A binder for this site has to solve two chemical problems at once. Leucine, isoleucine and phenylalanine side chains need greasy partners that shield them from water, yet lysines, small polar side chains and exposed backbone groups lie right beside them and need charge or hydrogen bonds. The target is the murein DD-endopeptidase MepH from Candidatus Nitrotoga sp. 1052, an enzyme of a family that cuts cross-links in the bacterial cell wall. The binder is an antibody Fv, with heavy chain HC and light chain LC. Its structures are computational models, and the direction of every change in binding is likewise a computed prediction that no experiment has confirmed.

Target sequence: MSEVLIKALSLTGTQYKYGGTSPETGFDCSGFVRYVFKQASSLTLPHSALAISQIGKSVPKSELQPGDLVFFKTLKTTFSHVGIYLGNNRFIHSPSKGGQVRVENMQEGYWAKHFNGGQRIEQLKVSAQQ

Starting design: VH: EVQLVQSGPELKKPGASVKVSCKASGYTSNSHLINWVRQAPGQGLEWMGWIDTDDGPPTYADDFKGRFVFSLDTSVSTAYLQISSLKAEDTAVYYCERLNFNNNWGQGTLVTVSS VL: DIQVTQSPSSLSASVGDRVTITCITSTDTYGDLNWYQQKPGKVPKLLISGVIFLRPGVPSRFSGSGSGTDFTLTISSLQPEDVATYYCLQLDLEEFTFGQGTKVEIK

Folding the sequences together gives this model.
Amino acid sequence: MSEVLIKALSLTGTQYKYGGTSPETGFDCSGFVRYVFKQASSLTLPHSALAISQIGKSVPKSELQPGDLVFFKTLKTTFSHVGIYLGNNRFIHSPSKGGQVRVENMQEGYWAKHFNGGQRIEQLKVSAQQ
Amino acid sequence: EVQLVQSGPELKKPGASVKVSCKASGYTSNSHLINWVRQAPGQGLEWMGWIDTDDGPPTYADDFKGRFVFSLDTSVSTAYLQISSLKAEDTAVYYCERLNFNNNWGQGTLVTVSS
Amino acid sequence: DIQVTQSPSSLSASVGDRVTITCITSTDTYGDLNWYQQKPGKVPKLLISGVIFLRPGVPSRFSGSGSGTDFTLTISSLQPEDVATYYCLQLDLEEFTFGQGTKVEIK
């Protein structure tokens, strides 16, 4: 889990890119999360925020731990945006066109209003590939 | 744990309308996407579209734009599927499905359309 | 429109056999693919999400694999309770698409 946080923070300032999945081209919100988990834990997540929301277990806001995923409604549907929780009501994400990977506060008005829920990934059961 | 409980079976004549309900029990504050899925007798699953329980217009699959209308009553945590101008080929089981986190399915509602 | 094709349409196998079901999509899924199980007379249930992630309570004999447009559901040792129809689903917010299903039976 600490390797997820270290990797995520190391990408601060990387440009947002719609559909982006790498630091060289830039990231969209879910592409950032997918890249961090691939690099830090070798876990390959699905690309869309919706699909990611289906793989883990719900975590109440009061029980969020660093490395948990946090979801927001920033577009036309719930679970359209995803970031990584850092602790102390802070999260890191690739926000939108023209933006960069950055840390924001979940208690700030926009993010507080648009929060959909938290999810824990690290305890997922992955099917064996043999 | 959220359960989705659907309304009971319906027997209708061609040209009539039907409204299927899908009530969430234990449903509290979290927004979710609700899928509607059709299964004709002996056939596979067919996606009809979804509605966001938070806000916004429903999304319909191409074959379900028109006679099929999704709606919500958030005061009773219930999603609805309304089918107008029923045809015999609308005979099917209609499922609601909650998509996010704790995926769950309603028990299905059989709609039978016959003269 | 997105096409999702499963093969085979049906199969019969003995208890203990390895069973493989294939799902091919007309467009790249980017890992947004699920598998569902529907036992006779029952409602469907989500078995695997995101190609490889088993849902809670799903036996470890079930596995998913694949990428791009080609995906596989494997039952490593078929059990009597695995008699069901299996569906893959490509997730796209504008157009979710189920495969046509694969009916699995015991010989």

Residues are numbered sequentially along each chain, not by an antibody scheme. In the starting model, HC CDR2 places D52 and D54 against target K73, and HC F101 lies among target F71, F79 and neighboring strand residues. The light chain covers the target's H47 loop, the helix from L50 to I55, and the loop around S127. This design is the first baseline.

The first candidate carries LC F53M/L54N, both in CDR2. F53 packs against target L43, I55, L124 and V126, while L54 packs on K125 and S127 and shares a backbone hydrogen bond with K125. The candidate is far inferior by the score, and the baseline stands. Neither new side chain is placed confidently, so the contacts offer little explanation; losing the broad aromatic ring of F53 may contribute.

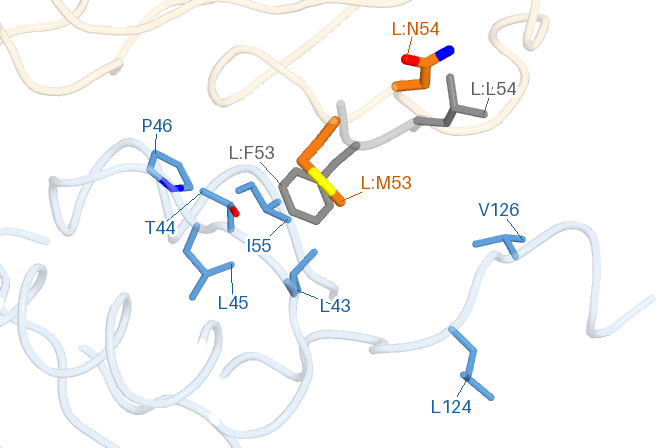
LC F53M/L54N near target L43, I55, L124 and V126, with the old side chains in gray, the new in orange and the target in blue. Each close-up shows one of several predicted models, with close polar atoms joined by dashes; the text goes by what most predictions agree on, which may be fewer bonds.

Next come HC L99F and LC F96K, both in CDR3 loops. L99 makes a backbone hydrogen bond to target Q54, and F96 packs on L50. This pair is also far inferior by the score. F99 keeps the backbone bond and adds packing on L50 and Q54, but K96 has almost no contact with L50. A likely reason is that a charged lysine is a poor partner for a leucine.

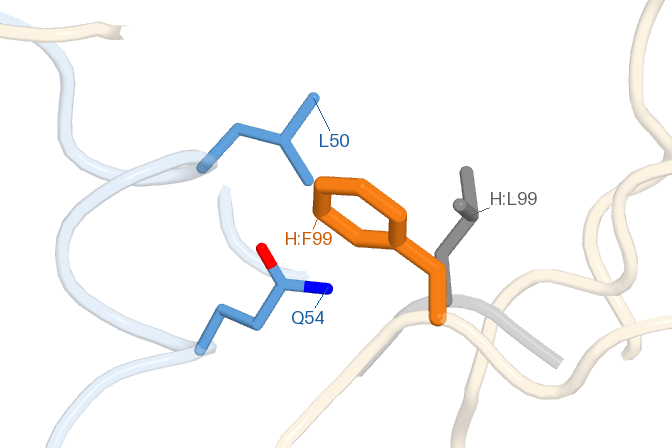
HC L99F beside target L50 and Q54.

LC F53R/L93M returns to F53 and its hydrophobic pocket, and also changes L93, a CDR3 residue that packs on target L50. The score places the candidate far below the baseline, which is kept. The model gives no reliable position for R53 or M93. Arginine's charge probably suits the greasy surroundings of position 53 badly, though the pair doesn't separate the two effects.

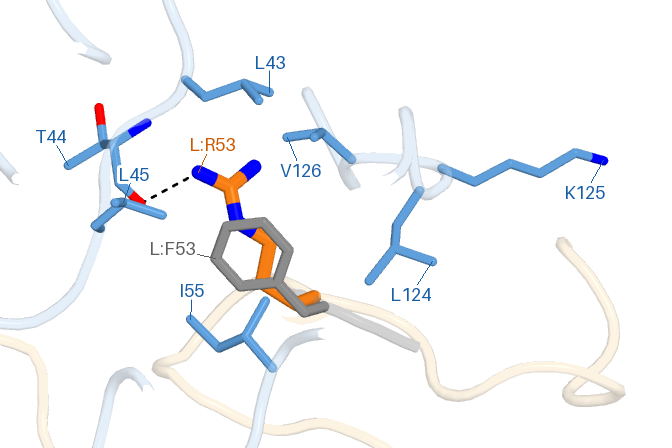
LC F53R near target L43, I55, L124 and V126.

The following candidate combines HC N103V with LC S49A. N103, in CDR3, only grazes target Q54; S49, a framework residue, packs on Q54 and hydrogen-bonds to its backbone through the side chain. By the score the candidate is superior, and it becomes the baseline. A49 gives up that hydrogen bond but packs on both Q54 and I55, while V103 still only grazes Q54. Less polar side chains may suit this spot, although several modelled HC CDR3 hydrogen bonds also disappear, so the contacts explain the gain only in part.

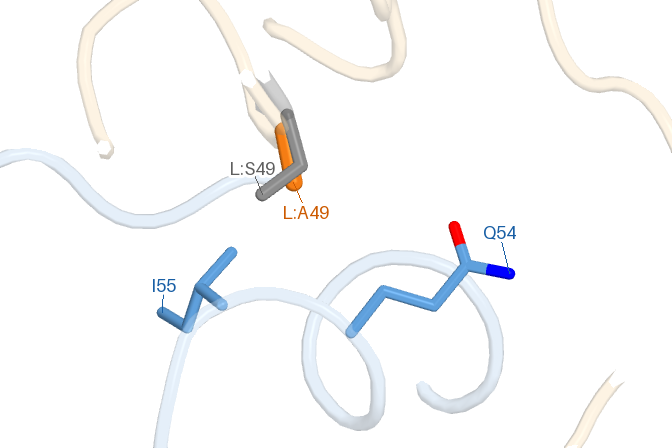
LC S49A beside target Q54 and I55.

HC F101S and LC G50I are tested on this new baseline. F101 packs on target S53, S58, F71, F79, G117, G118 and Q119; G50, in CDR2, lies at the edge of P46 and I55. The result is far inferior by the score. Neither replacement has a dependable modelled position. Serine is small and polar, so it probably can't fill the space that phenylalanine occupies between F71 and F79.

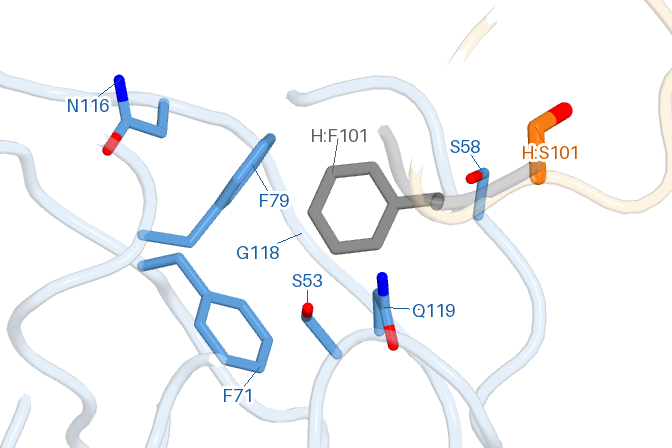
HC F101S among target S53, S58, F71, F79, G118 and Q119.

HC D52M and LC N34S remove two polar side chains. D52 forms a salt bridge with target K73, hydrogen-bonds to T78 and packs on T77; N34, in CDR1, hydrogen-bonds to Q54. The candidate is inferior by the score. M52 retains only packing on T78, and S34 hardly reaches Q54. The lost charge pairing with K73 is a plausible cause, with the lost N34 bond as a possible second one.

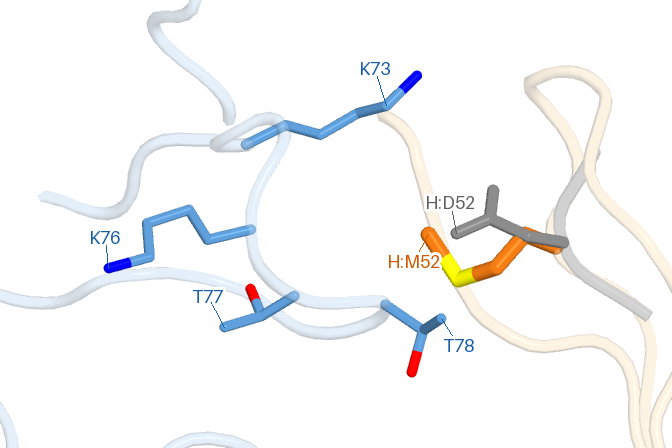
HC D52M near target K73, K76, T77 and T78.

HC F101L and LC I52Y come next. F101 is the CDR3 residue set among F71 and F79, while I52, in CDR2, packs on V126 and shares a backbone hydrogen bond with S127. This candidate is superior by the score and replaces the baseline. L101 still packs on F71, F79, G117 and Q119 and shares a backbone hydrogen bond with S53, though it touches less of the strands. Y52 moves its packing to T44 and Q129 and keeps its backbone link to S127. Leucine is smaller than phenylalanine but still greasy, which may be enough here; the pair leaves each mutation's share unknown.

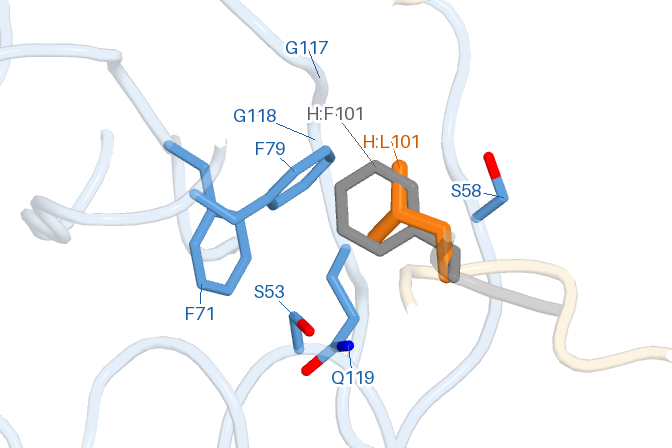
HC F101L among target S53, S58, F71, F79, G117, G118 and Q119.

HC S31R and LC Y52N are then made on the updated baseline. S31, in CDR1, packs on target T78, and Y52 has the contacts just described. The score shows essentially no change, so the baseline is retained. R31 reaches the backbone of K113 and F115 with hydrogen bonds, whereas N52 has no lasting contact. A gain on one side may offset a loss on the other.

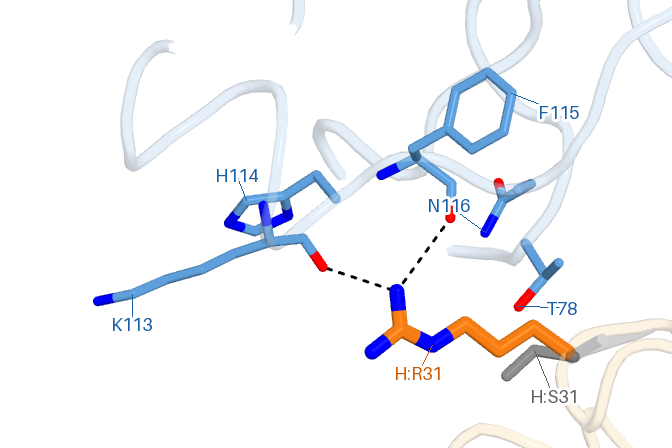
HC S31R near target T78, K113, F115 and N116.

Two aromatic replacements follow: HC N30W in CDR1, where N30 only brushes target N116, and LC F96Y, where F96 packs on L50. Together they are inferior by the score. W30 finds no stable partner, while Y96 keeps L50 and adds a hydrogen bond to Q54. The added bond evidently doesn't rescue the pair, and a large, greasy tryptophan without a partner is one possible cost.

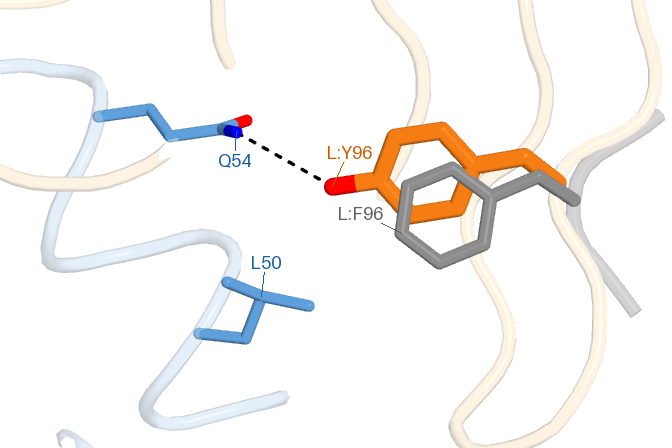
LC F96Y beside target L50 and Q54.

LC L54N/L93H changes two leucines. L54 shares a backbone hydrogen bond with target K125, and L93 packs on L50. By the score, the candidate and the baseline are about equal, and the baseline stays. N54 makes its backbone bond to Q123 instead, and H93 loses L50, while HC L33 gains packing on that same leucine. That substitution may soften the loss.

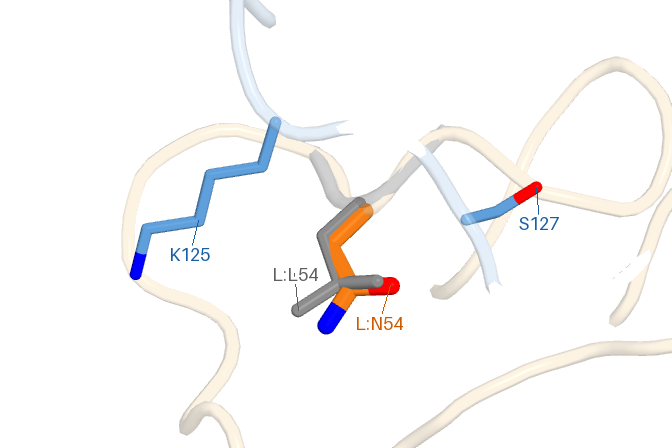
LC L54N near target K125 and S127.

HC S31R/L99Y revisits the T78 neighbor S31 along with L99, whose backbone bonds to target Q54. The candidate is far inferior by the score. R31 bonds to the backbone of K113; Y99 packs on L50 and Q54 and hydrogen-bonds to both. Despite these additions, the modelled bonds from N100 and L101 to S53 vanish. The bulk of tyrosine may disturb its neighbors in CDR3.

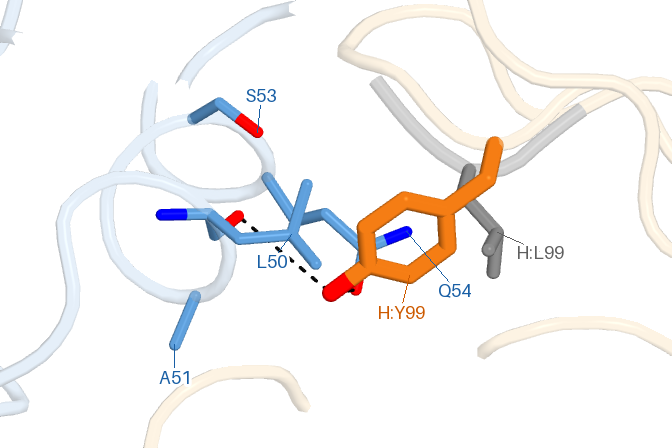
HC L99Y near target L50, A51, S53 and Q54.

HC D52S/N100Y alters the aspartate paired with K73 and a CDR3 asparagine that hydrogen-bonds to target S53 and packs on F79. It is inferior by the score. S52 has no steady contact, while Y100 packs on L50, S53, S80 and N116 and hydrogen-bonds to N116. Serine has no charge to offer K73, which may outweigh what the tyrosine gains.

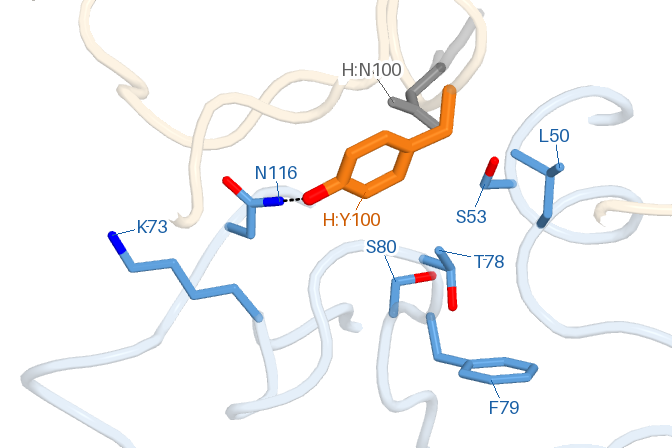
HC D52S/N100Y candidate, showing N100Y near target L50, S53, F79, S80 and N116.

LC Y52R/L54T again changes CDR2, where Y52 packs on target T44 and Q129 and bonds to S127 through its backbone, and L54 bonds to K125. The score barely separates this candidate from the baseline, which remains in place. R52 and T54 make only marginal contact. Why so much lost contact costs so little isn't clear from the model.

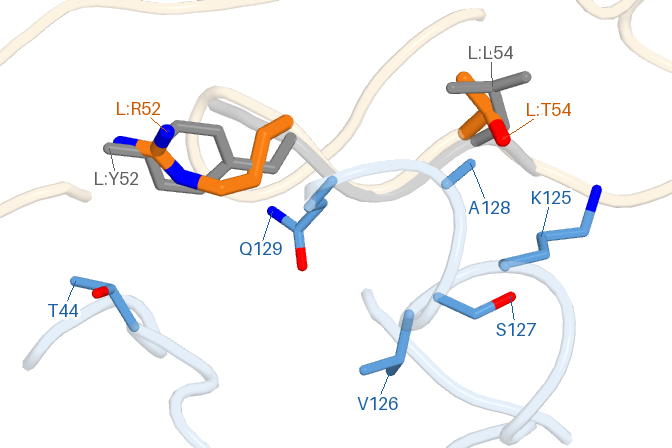
LC Y52R/L54T near target T44, K125, S127 and Q129.

LC R55Y/F96I pairs a CDR2 arginine, whose side chain hydrogen-bonds to the backbone of target Q54 and G56, with F96 on L50. The candidate is far inferior by the score. Y55 only skims Q54, G56 and K57, and I96 loses steady contact with L50. Both losses are plausible contributors: hydrogen bonds at one position, aromatic packing at the other.

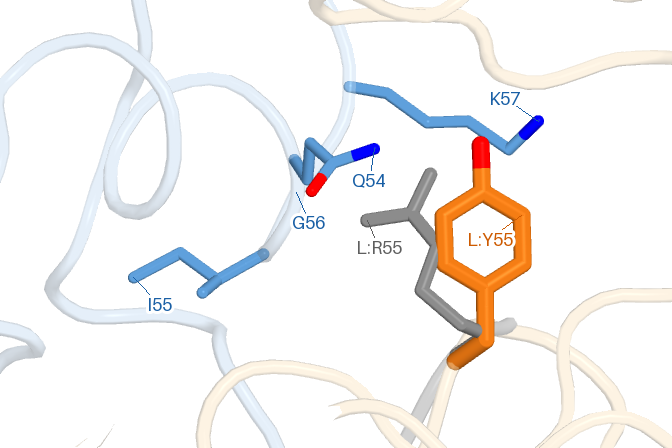
LC R55Y near target Q54, I55, G56 and K57.

HC L101F and LC A49S put back two residues of the starting design. L101 packs on target F71, F79, G117 and Q119; A49 packs on Q54 and I55. Their combined reversal is inferior by the score. F101 regains packing on S58 and G118, but S49 hardly touches Q54 or I55. More contact at position 101 therefore doesn't bring a better score, and the weaker packing at 49 may be part of the reason.

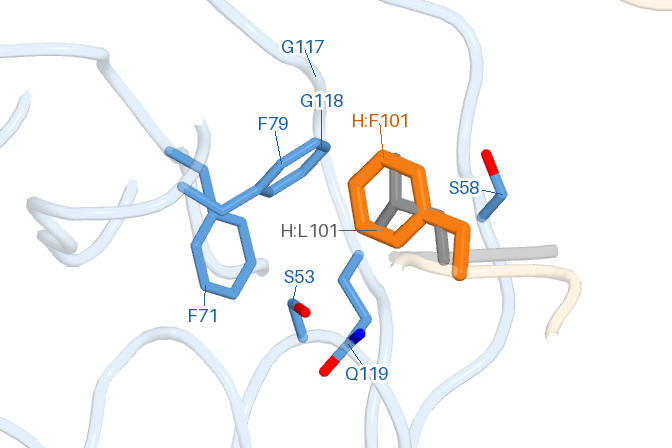
HC L101F among target S53, S58, F71, F79, G117, G118 and Q119.

LC D32W/N34S changes two CDR1 residues. D32 hydrogen-bonds to target S48 and to the backbone of H47 and S48, and packs on A51; N34 hydrogen-bonds to Q54. This candidate is far inferior by the score. W32 packs on H47 and S48 but keeps only the bond to the H47 backbone, and S34 falls short of Q54. Tryptophan's size probably doesn't make up for the lost polar contacts.

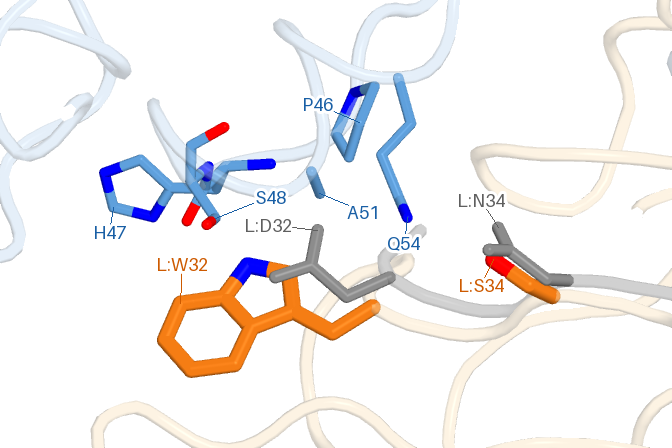
LC D32W/N34S near target H47, S48, A51 and Q54.

HC L99K/N100S alters neighboring CDR3 residues: L99 bonds to target Q54 through its backbone, and N100 bonds to S53 and packs on F79. The pair is inferior by the score. K99 makes only slight contact with Q54 and F79, while S100 gains a backbone bond to Q54 but loses S53 and F79. Serine's shorter side chain may be too small to replace asparagine here.

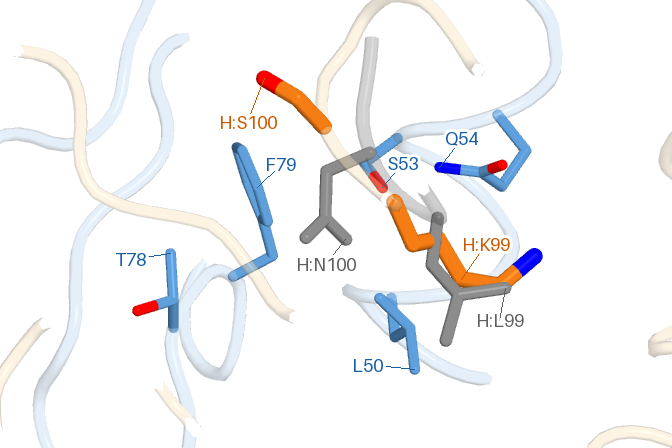
HC L99K/N100S near target L50, S53, Q54 and F79.

Across all the candidates, the best design is the one that carries HC F101L/N103V and LC S49A/I52Y. It is far superior to the starting design by the score, and its modelled interface is confident.

Final design: VH: EVQLVQSGPELKKPGASVKVSCKASGYTSNSHLINWVRQAPGQGLEWMGWIDTDDGPPTYADDFKGRFVFSLDTSVSTAYLQISSLKAEDTAVYYCERLNLNVNWGQGTLVTVSS VL: DIQVTQSPSSLSASVGDRVTITCITSTDTYGDLNWYQQKPGKVPKLLIAGVYFLRPGVPSRFSGSGSGTDFTLTISSLQPEDVATYYCLQLDLEEFTFGQGTKVEIK

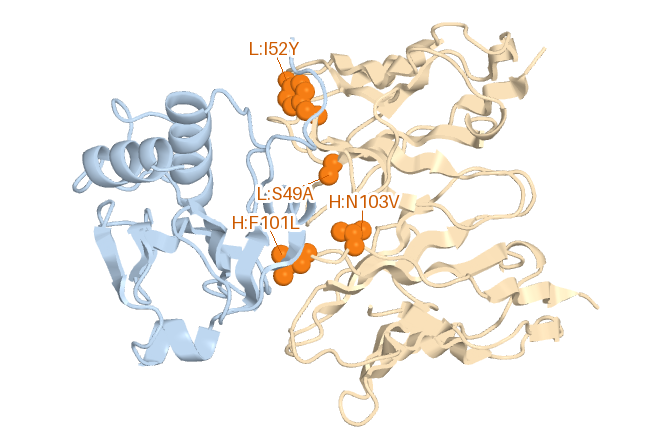
The whole final complex, with the target in pale blue, the binder in pale orange and the side chains that differ from the start as orange spheres.

The predictions favor a binder that matches each patch of this target in kind. Near K73 and T78, HC position 52 calls for an acid: both neutral replacements score worse, though each comes with a second mutation. Between F71 and F79, HC 101 calls for a greasy side chain, with leucine favored over phenylalanine in both directions of exchange and serine disfavored, again always in pairs. Beside L50, LC 96 favors phenylalanine; lysine, isoleucine and tyrosine all appear in lower-scoring pairs. LC 53 likewise favors phenylalanine over methionine or arginine in its hydrophobic pocket.

Polar anchors matter too. The predictions favor keeping LC D32, N34 and R55, which hydrogen-bond to the H47–S48 loop and the end of the helix, and HC N100, which reaches S53. At LC 49, small, nonpolar alanine is favored over serine. HC L99 is best left alone, since phenylalanine, tyrosine and lysine all come with lower scores. LC 52 and 54 are more forgiving, as several changes there leave the score level, and HC S31R is tolerated in one pair. What to avoid, then, is charge against the leucines, loss of the acid facing K73, and added bulk that gains contacts at the expense of established hydrogen bonds. Because every candidate carries two mutations, these remain predicted preferences, not isolated effects.